# A minibinder for a bacterial activator of HSP90 ATPase

The target was the activator of HSP90 ATPase from Ktedonobacteria: MSEIVQELTIEATPENVFHALTLPDGIAGWWSNHVTAEPKVGSLTEVSFENGGIFKLEITELEVGKKVHWRVRLSPHNWEGSTITWNLAPIPQGTSLLFGQHDLTVGDTGYSIEETRAGWEYFLGSLKSYLETGKGTPYVY

The starting design was a 66-residue minibinder: RITRLEYAALMMAGPQTIWAIRQQNKEAREAAAKGRKSKYRVRFTEEELRAMLDGFRAYLDERLAQ

A model of the two together, with the target as the first chain:
């Protein structure tokens, strides 16, 4: 069992961060431009990469401006059963974001835990840039 | 040239055909275990897919900034 935890400050309101994590055009701003999503417990957020893999992420906890939790239902990297947690708190500069991915399966999938951590570091930077400037670095072609 | 973080993002998303084949194989195997048909058949072993990923990684390694 492995865990990834990353914390960052975003100069945007917690509500804006929440929308970037839960709405299709929000997620498309920082992660991938092929997204379906609905901000509702039990719904699947689907993030796909053209001609590639699909993440299916079930929303298990949701609190506007505070919390988005995903259970991984499908992943090209064998993440199934892990949880991804986004916790938001207001601060004077905007939002303190605590990202986590928990209960990662140990295994040889060709995409290591250290690479997963670095990949999230990249896309968390994309999220911050999207929210602060209007322009992220999602995976596009 | 690419950065360490760009390398990791490309591994998450970039070997698209390989990820799609792995997911299709997974669906085909699950269907077979239930005695059902899938629109996919298993095309490569996990070992062969691993070798393809290693090739893509070698390509990225050549482009990684120091």
């Amino acid at each position: 069992m492995s865990e990834i935890v990353q914390e960052l400050t975003i100069e945007a309101t917690p509500e804006n961060v929440f929308h970037a994590l839960t709405l299709p055009d929000g997620i498309a701003g920082w992660w991938s431009n092929h997204v379906t999503a609905e901000p509702k417990v039990g719904s699947l957020t689907e993030v796909s990469f053209e001609n590639g893999g699909i993440f299916k992420l079930e929303i298990t906890e949701l609190e506007v401006g505070k919390k988005v939790h995903w259970r991984v239902r499908l992943s090209p990297h064998n993440w199934e059963g892990s949880t991804i947690t986004w916790n938001l708190a207001p601060i004077p500069q905007g939002t303190s974001l605590l990202f986590g991915q928990h209960d990662l399966t140990v295994g040889d999938t060709g995409y290591s835990i250290e690479e997963t951590r670095a990949g999230w570091e990249y896309f968390l930077g994309s999220l911050k840039s999207y929210l602060e400037t209007g322009k992220g670095t999602p995976y596009v072609y | 040239r690419i950065t360490r973080l760009e390398y990791a993002a490309l591994m998450m998303a970039g070997p698209q055909t390989i990820w799609a084949i792995r997911q299709q194989n997974k669906e085909a195997r699950e269907a077979a275990a239930k005695g059902r048909k899938s629109k996919y058949r298993v095309r490569f072993t996990e070992e062969e897919l691993r070798a393809m990923l290693d090739g893509f990684r070698a390509y990225l390694d050549e482009r990684l900034a120091q």

Let's begin with the site. The binder's first helix lay against an aromatic patch that included the target's Phe49, Tyr111 and Phe123. Bordering it were a target helix carrying Glu115 and Glu121, and a stretch around Asn51, Gly53 and Pro76. The binder's second helix reached the target loop at Gly110.

Every structure here was predicted, and every outcome was computed from those structures rather than measured. Each candidate was made from the working design, the best one so far.

## The aromatic patch and its borders

The first candidate combined Y7R, M12F and L53R, and it far outperformed the start in silico. Binder Tyr7 had only grazed target Glu115, whereas Arg7 formed a salt bridge with it. Binder Phe12 kept methionine's backbone hydrogen bond to target His77 and newly reached Trp31, Phe49 and Phe55, plausibly because a broad ring suits aromatic neighbours. Binder Arg53 added a hydrogen bond to the backbone of target Thr109.

The pose also shifted, parting binder Glu6 from target Tyr122, so no single change could take the credit. All three entered the working design.

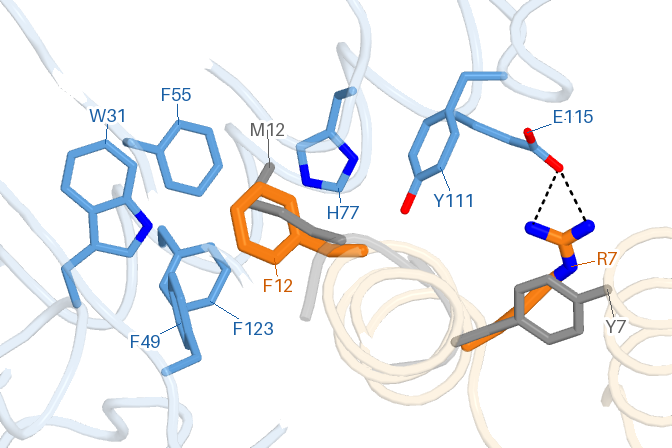
M12F and Y7R, with old side chains in gray, new ones in orange, and target residues including Phe49, Phe55 and Glu115 in blue. These views use one predicted model apiece and draw its polar contacts as dashes; the description keeps to bonds found in a majority of the models.

With W19V, the next candidate was far less likely to bind, by the model. Binder Trp19 had spread across target residues Gly52 to Ile54 and Leu74 to Pro76. The variant had no reliable placement, but valine was probably too small to cover that surface.

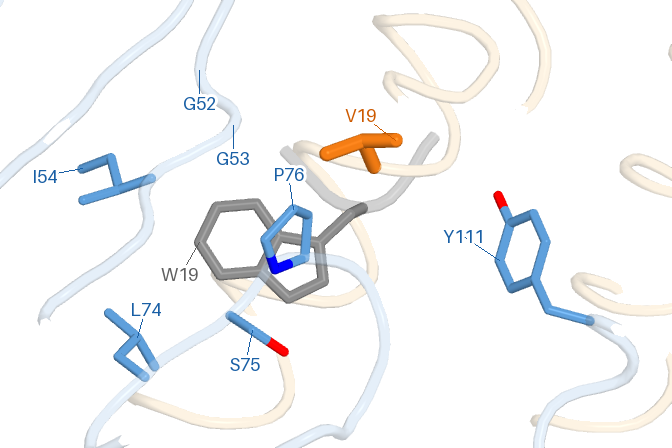
W19V beside target Gly53, Leu74 and Pro76.

## Along the target's acidic helix

A8I was predicted to be strongly deleterious. Binder Ala8 had rested against target Ala118, and with isoleucine the model could not settle on a complex. A branched side chain may have crowded the closely spaced helices.

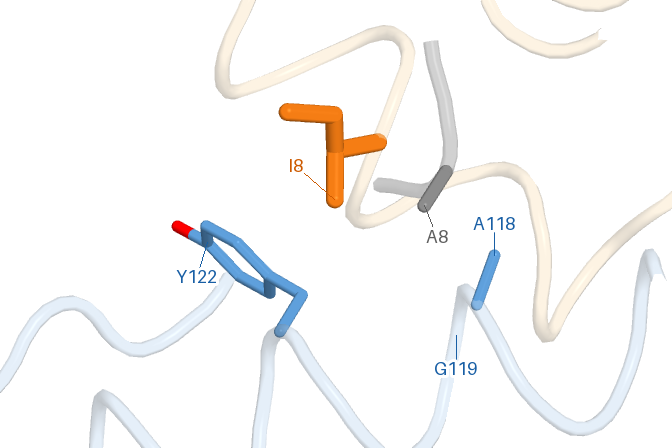
A8I facing target Ala118, Gly119 and Tyr122.

Pairing R7H with A8Y gave a candidate expected to be a much weaker binder. Its position on the target was uncertain. Histidine, short and mostly uncharged, would poorly replace arginine's bridge to target Glu115, and tyrosine would add bulk at target Ala118. Either could have been responsible.

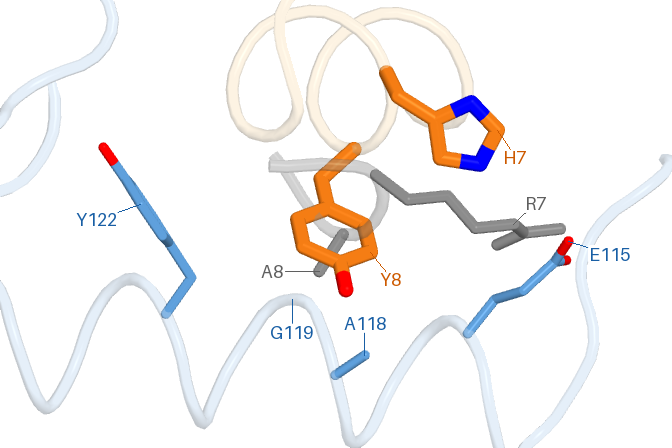
R7H and A8Y near target Glu115 and Ala118.

What about R7K, which kept the positive charge? It underperformed badly in silico. Lysine found no stable partner in place of the bridge to target Glu115. The binder moved, and its Arg4 lost the bridge to target Glu121 as well. Arginine's reach and forked hydrogen-bonding tip apparently mattered beyond charge alone.

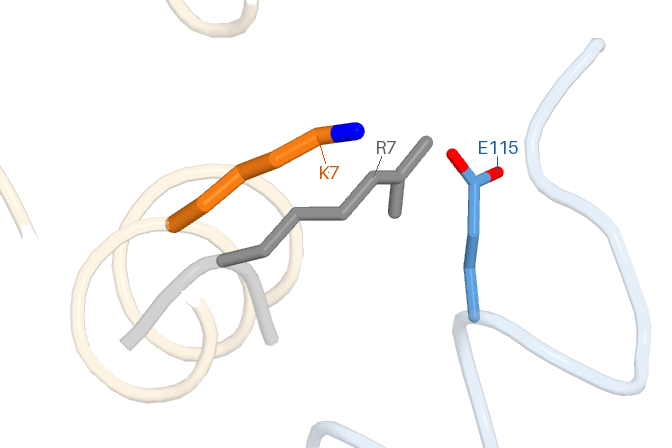
R7K opposite target Glu115.

## The centre of the aromatic patch

F12T and A13F together made binding much less likely, by the model. Of the target residues that had surrounded binder Phe12, threonine retained only Phe123. The new binder Phe13 picked up target Phe49 and Phe123, yet a ring one position along seemed unable to compensate.

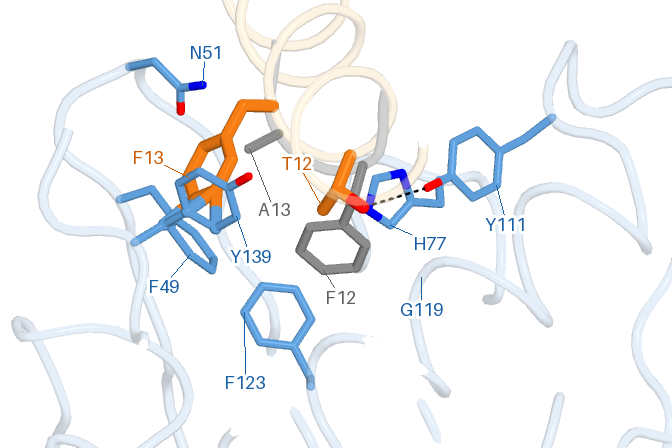
F12T and A13F among target Phe49, Phe123 and Tyr139.

The combination of R4H and F12L was predicted to be highly deleterious. No dependable complex emerged, so the cause stayed open. The changes removed both the arginine that had paired with target Glu121 and the ring that had occupied the aromatic patch. The first candidate remained the working design.

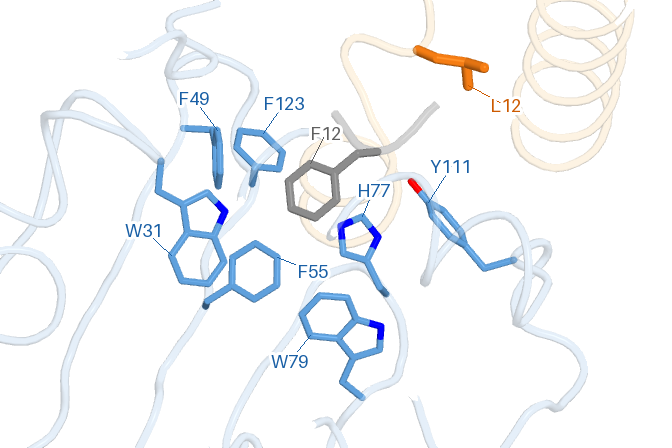
F12L laid onto the earlier design's pose, among target Trp31, Phe49, Phe55 and Phe123.

## Around the target's Pro76 and His77

The candidate carrying L5M and Q16M was expected to be a stronger binder. Binder Met5 touched target Glu121 and Tyr122, just as leucine had. Binder Met16 kept glutamine's contacts with target Phe49, Gly53 and Pro76 and added Asn51 and Phe55, while binder Phe12 traded target Phe49 for Gly119. A flexible, nonpolar chain may have suited this hydrophobic edge better than an amide, though neither change was tested alone. Both were carried forward.

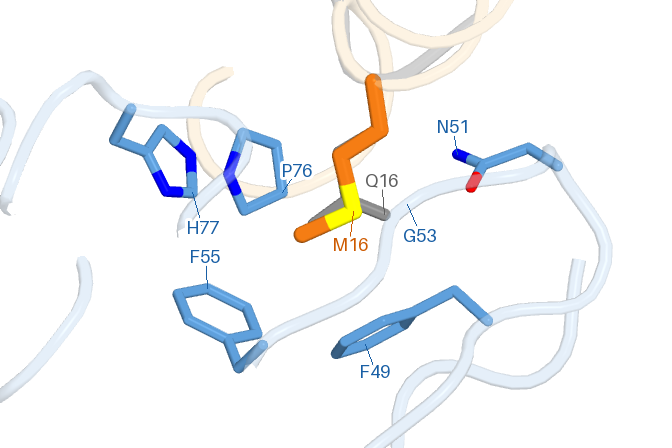
Q16M among target Phe49, Asn51, Phe55 and Pro76.

P15V was predicted to be beneficial, and it joined the working design. Proline had touched target Tyr111, and valine reached His77 too. Nearby, binder Phe12 regained target Phe49 but lost Trp79 and Gly119, binder Met16 exchanged target Phe55 for His77, and binder Thr17 gained a hydrogen bond to target Asn51. Replacing proline also restores a backbone hydrogen-bond donor, which may have steadied the helix.

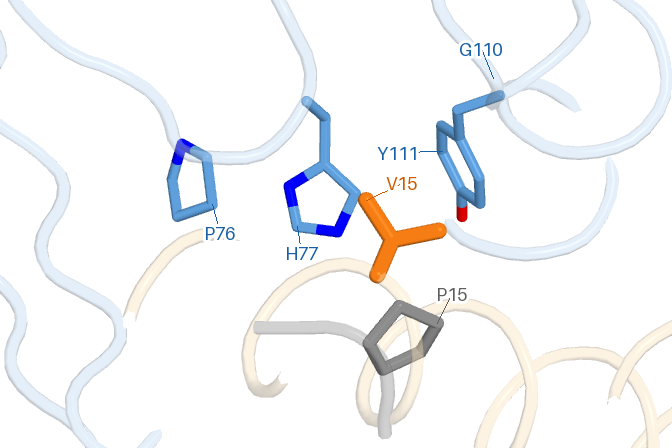
P15V beside target His77 and Tyr111.

## Between the target's Tyr111 and Phe123

Next came F12L with V15I, which underperformed by a wide margin in silico. Binder Ile15 kept valine's partners, target His77 and Tyr111. Binder Leu12, however, held only target Phe123, giving up Phe49, Phe55, His77 and Tyr111. That pointed to the missing ring as the likelier cause, and suggested that being hydrophobic was not enough here.

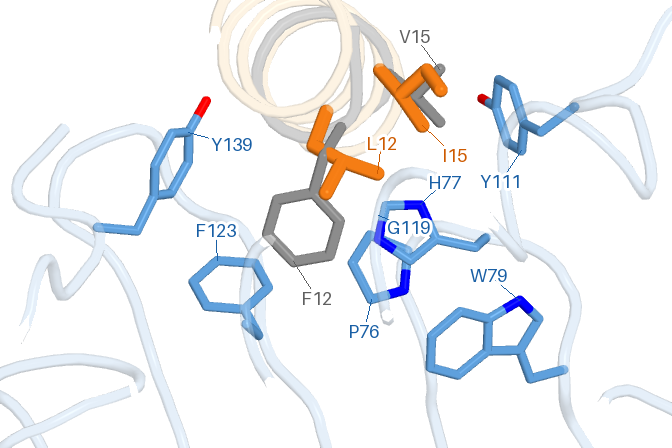
F12L and V15I near target His77, Tyr111 and Phe123.

A8Y plus F12A was expected to yield a far weaker binder. Binder Tyr8 did find room, touching target Glu115 as well as Ala118, but binder Ala12 merely brushed target Tyr111. Binder Met5 and Ala9 also lost contact with target Glu121 and Tyr122, respectively. The vacated patch probably hurt, and the bulkier Tyr8 may have contributed.

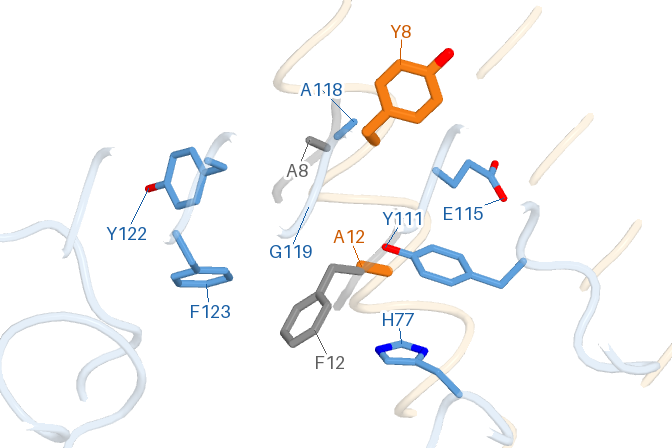
A8Y and F12A against target Tyr111, Glu115, Ala118 and Phe123.

## The polar rims

T17S was predicted to be neutral, and the working design kept threonine. Serine made the same hydrogen bond to target Asn51, suggesting that threonine's extra methyl group contributed little.

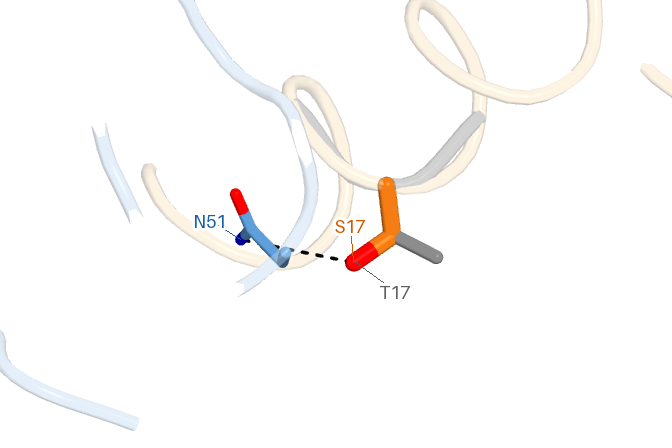
T17S next to target Asn51.

A candidate with R4Y, R7E and M11I was, by the model, far less likely to bind. It could not be placed with confidence. Both arginines that had bridged from the first helix to target Glu121 and Glu115 were gone, and binder Glu7 would probably repel the latter. Isoleucine might also have disturbed binder Met11's fit against target Tyr111 and Glu115.

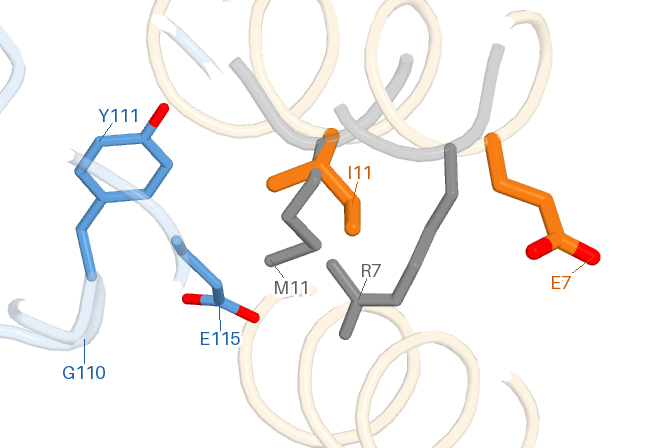
R7E and M11I laid onto the earlier design's pose, near target Tyr111 and Glu115.

## The target's Gly53 strand and the adjoining patch

M16L with W19M underperformed sharply in silico. Binder Leu16 retained all of methionine's partners and added target Tyr139. Binder Met19 kept target Pro76 and reached Thr109, but lost tryptophan's contacts with Gly53 and Leu74. The backbone hydrogen bond from binder Ala13 to target Asn51 disappeared too. Losing the flat tryptophan ring seemed the likelier problem.

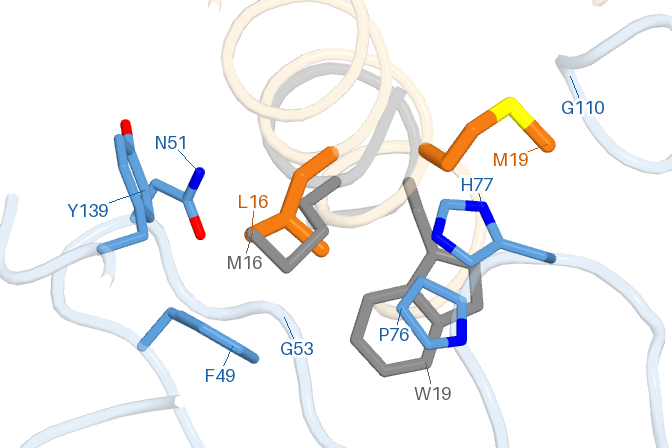
M16L and W19M near target Phe49, Gly53 and Pro76.

R4S, F12Y and A20N were together predicted to be deleterious, though less severely. Binder Tyr12 preserved phenylalanine's contacts and added a hydrogen bond to target Trp31, while binder Asn20 bonded to the backbone of target Asn51. Against that, binder Ser4 lacked the bridge to target Glu121, and binder Thr17 lost its bond to target Asn51. The new hydrogen bonds may not have repaid those losses or the cost of burying polar groups.

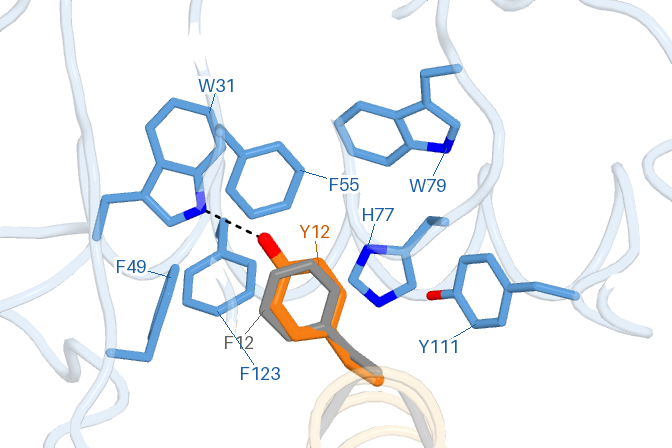
F12Y among target Trp31, Phe49, Phe55 and Phe123.

With M11R, A13Q and W19L, the candidate was expected to be a much weaker binder. There was no trustworthy structure to explain why. Binder Met11 and Ala13, which had leaned on target Tyr111 and Tyr139 respectively, became polar, and leucine offered less surface than tryptophan to target Gly53, Leu74 and Pro76. None of these changes was kept.

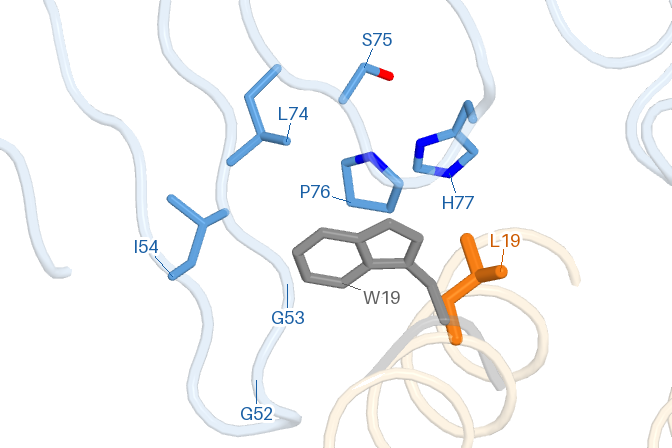
W19L laid onto the earlier design's pose, beside target Gly53, Leu74 and Pro76.

## The whole interface

The best design overall carried L5M, Y7R, M12F, P15V, Q16M and L53R. It far outperformed the start in silico, and its interface was predicted with confidence.

Its sequence was: RITRMERAALMFAGVMTIWAIRQQNKEAREAAAKGRKSKYRVRFTEEELRAMRDGFRAYLDERLAQ

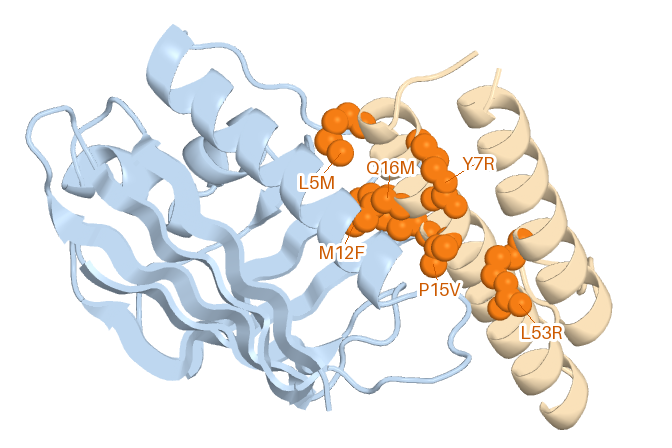
The final complex, with the target in pale blue, the binder in pale orange, and side chains that differ from the start as orange spheres.

So what did this target want from a binder? The predictions favored a helix with two aromatic anchors: Phe12 in the target's aromatic patch, and Trp19 across target Gly53, Leu74 and Pro76. They also favored arginine at binder position 7, facing target Glu115, and probably at position 4, facing target Glu121, though that position was never changed alone.

Around these, the favored binder had a small alanine at 8, nonpolar valine and methionine at 15 and 16, and either threonine or serine at 17. Its second helix offered Arg53 and Arg57 to the target's Gly110 loop.

The predictions argued against smaller, nonaromatic replacements for either anchor, against bulk at binder position 8, and against giving up binder Arg7, even for lysine.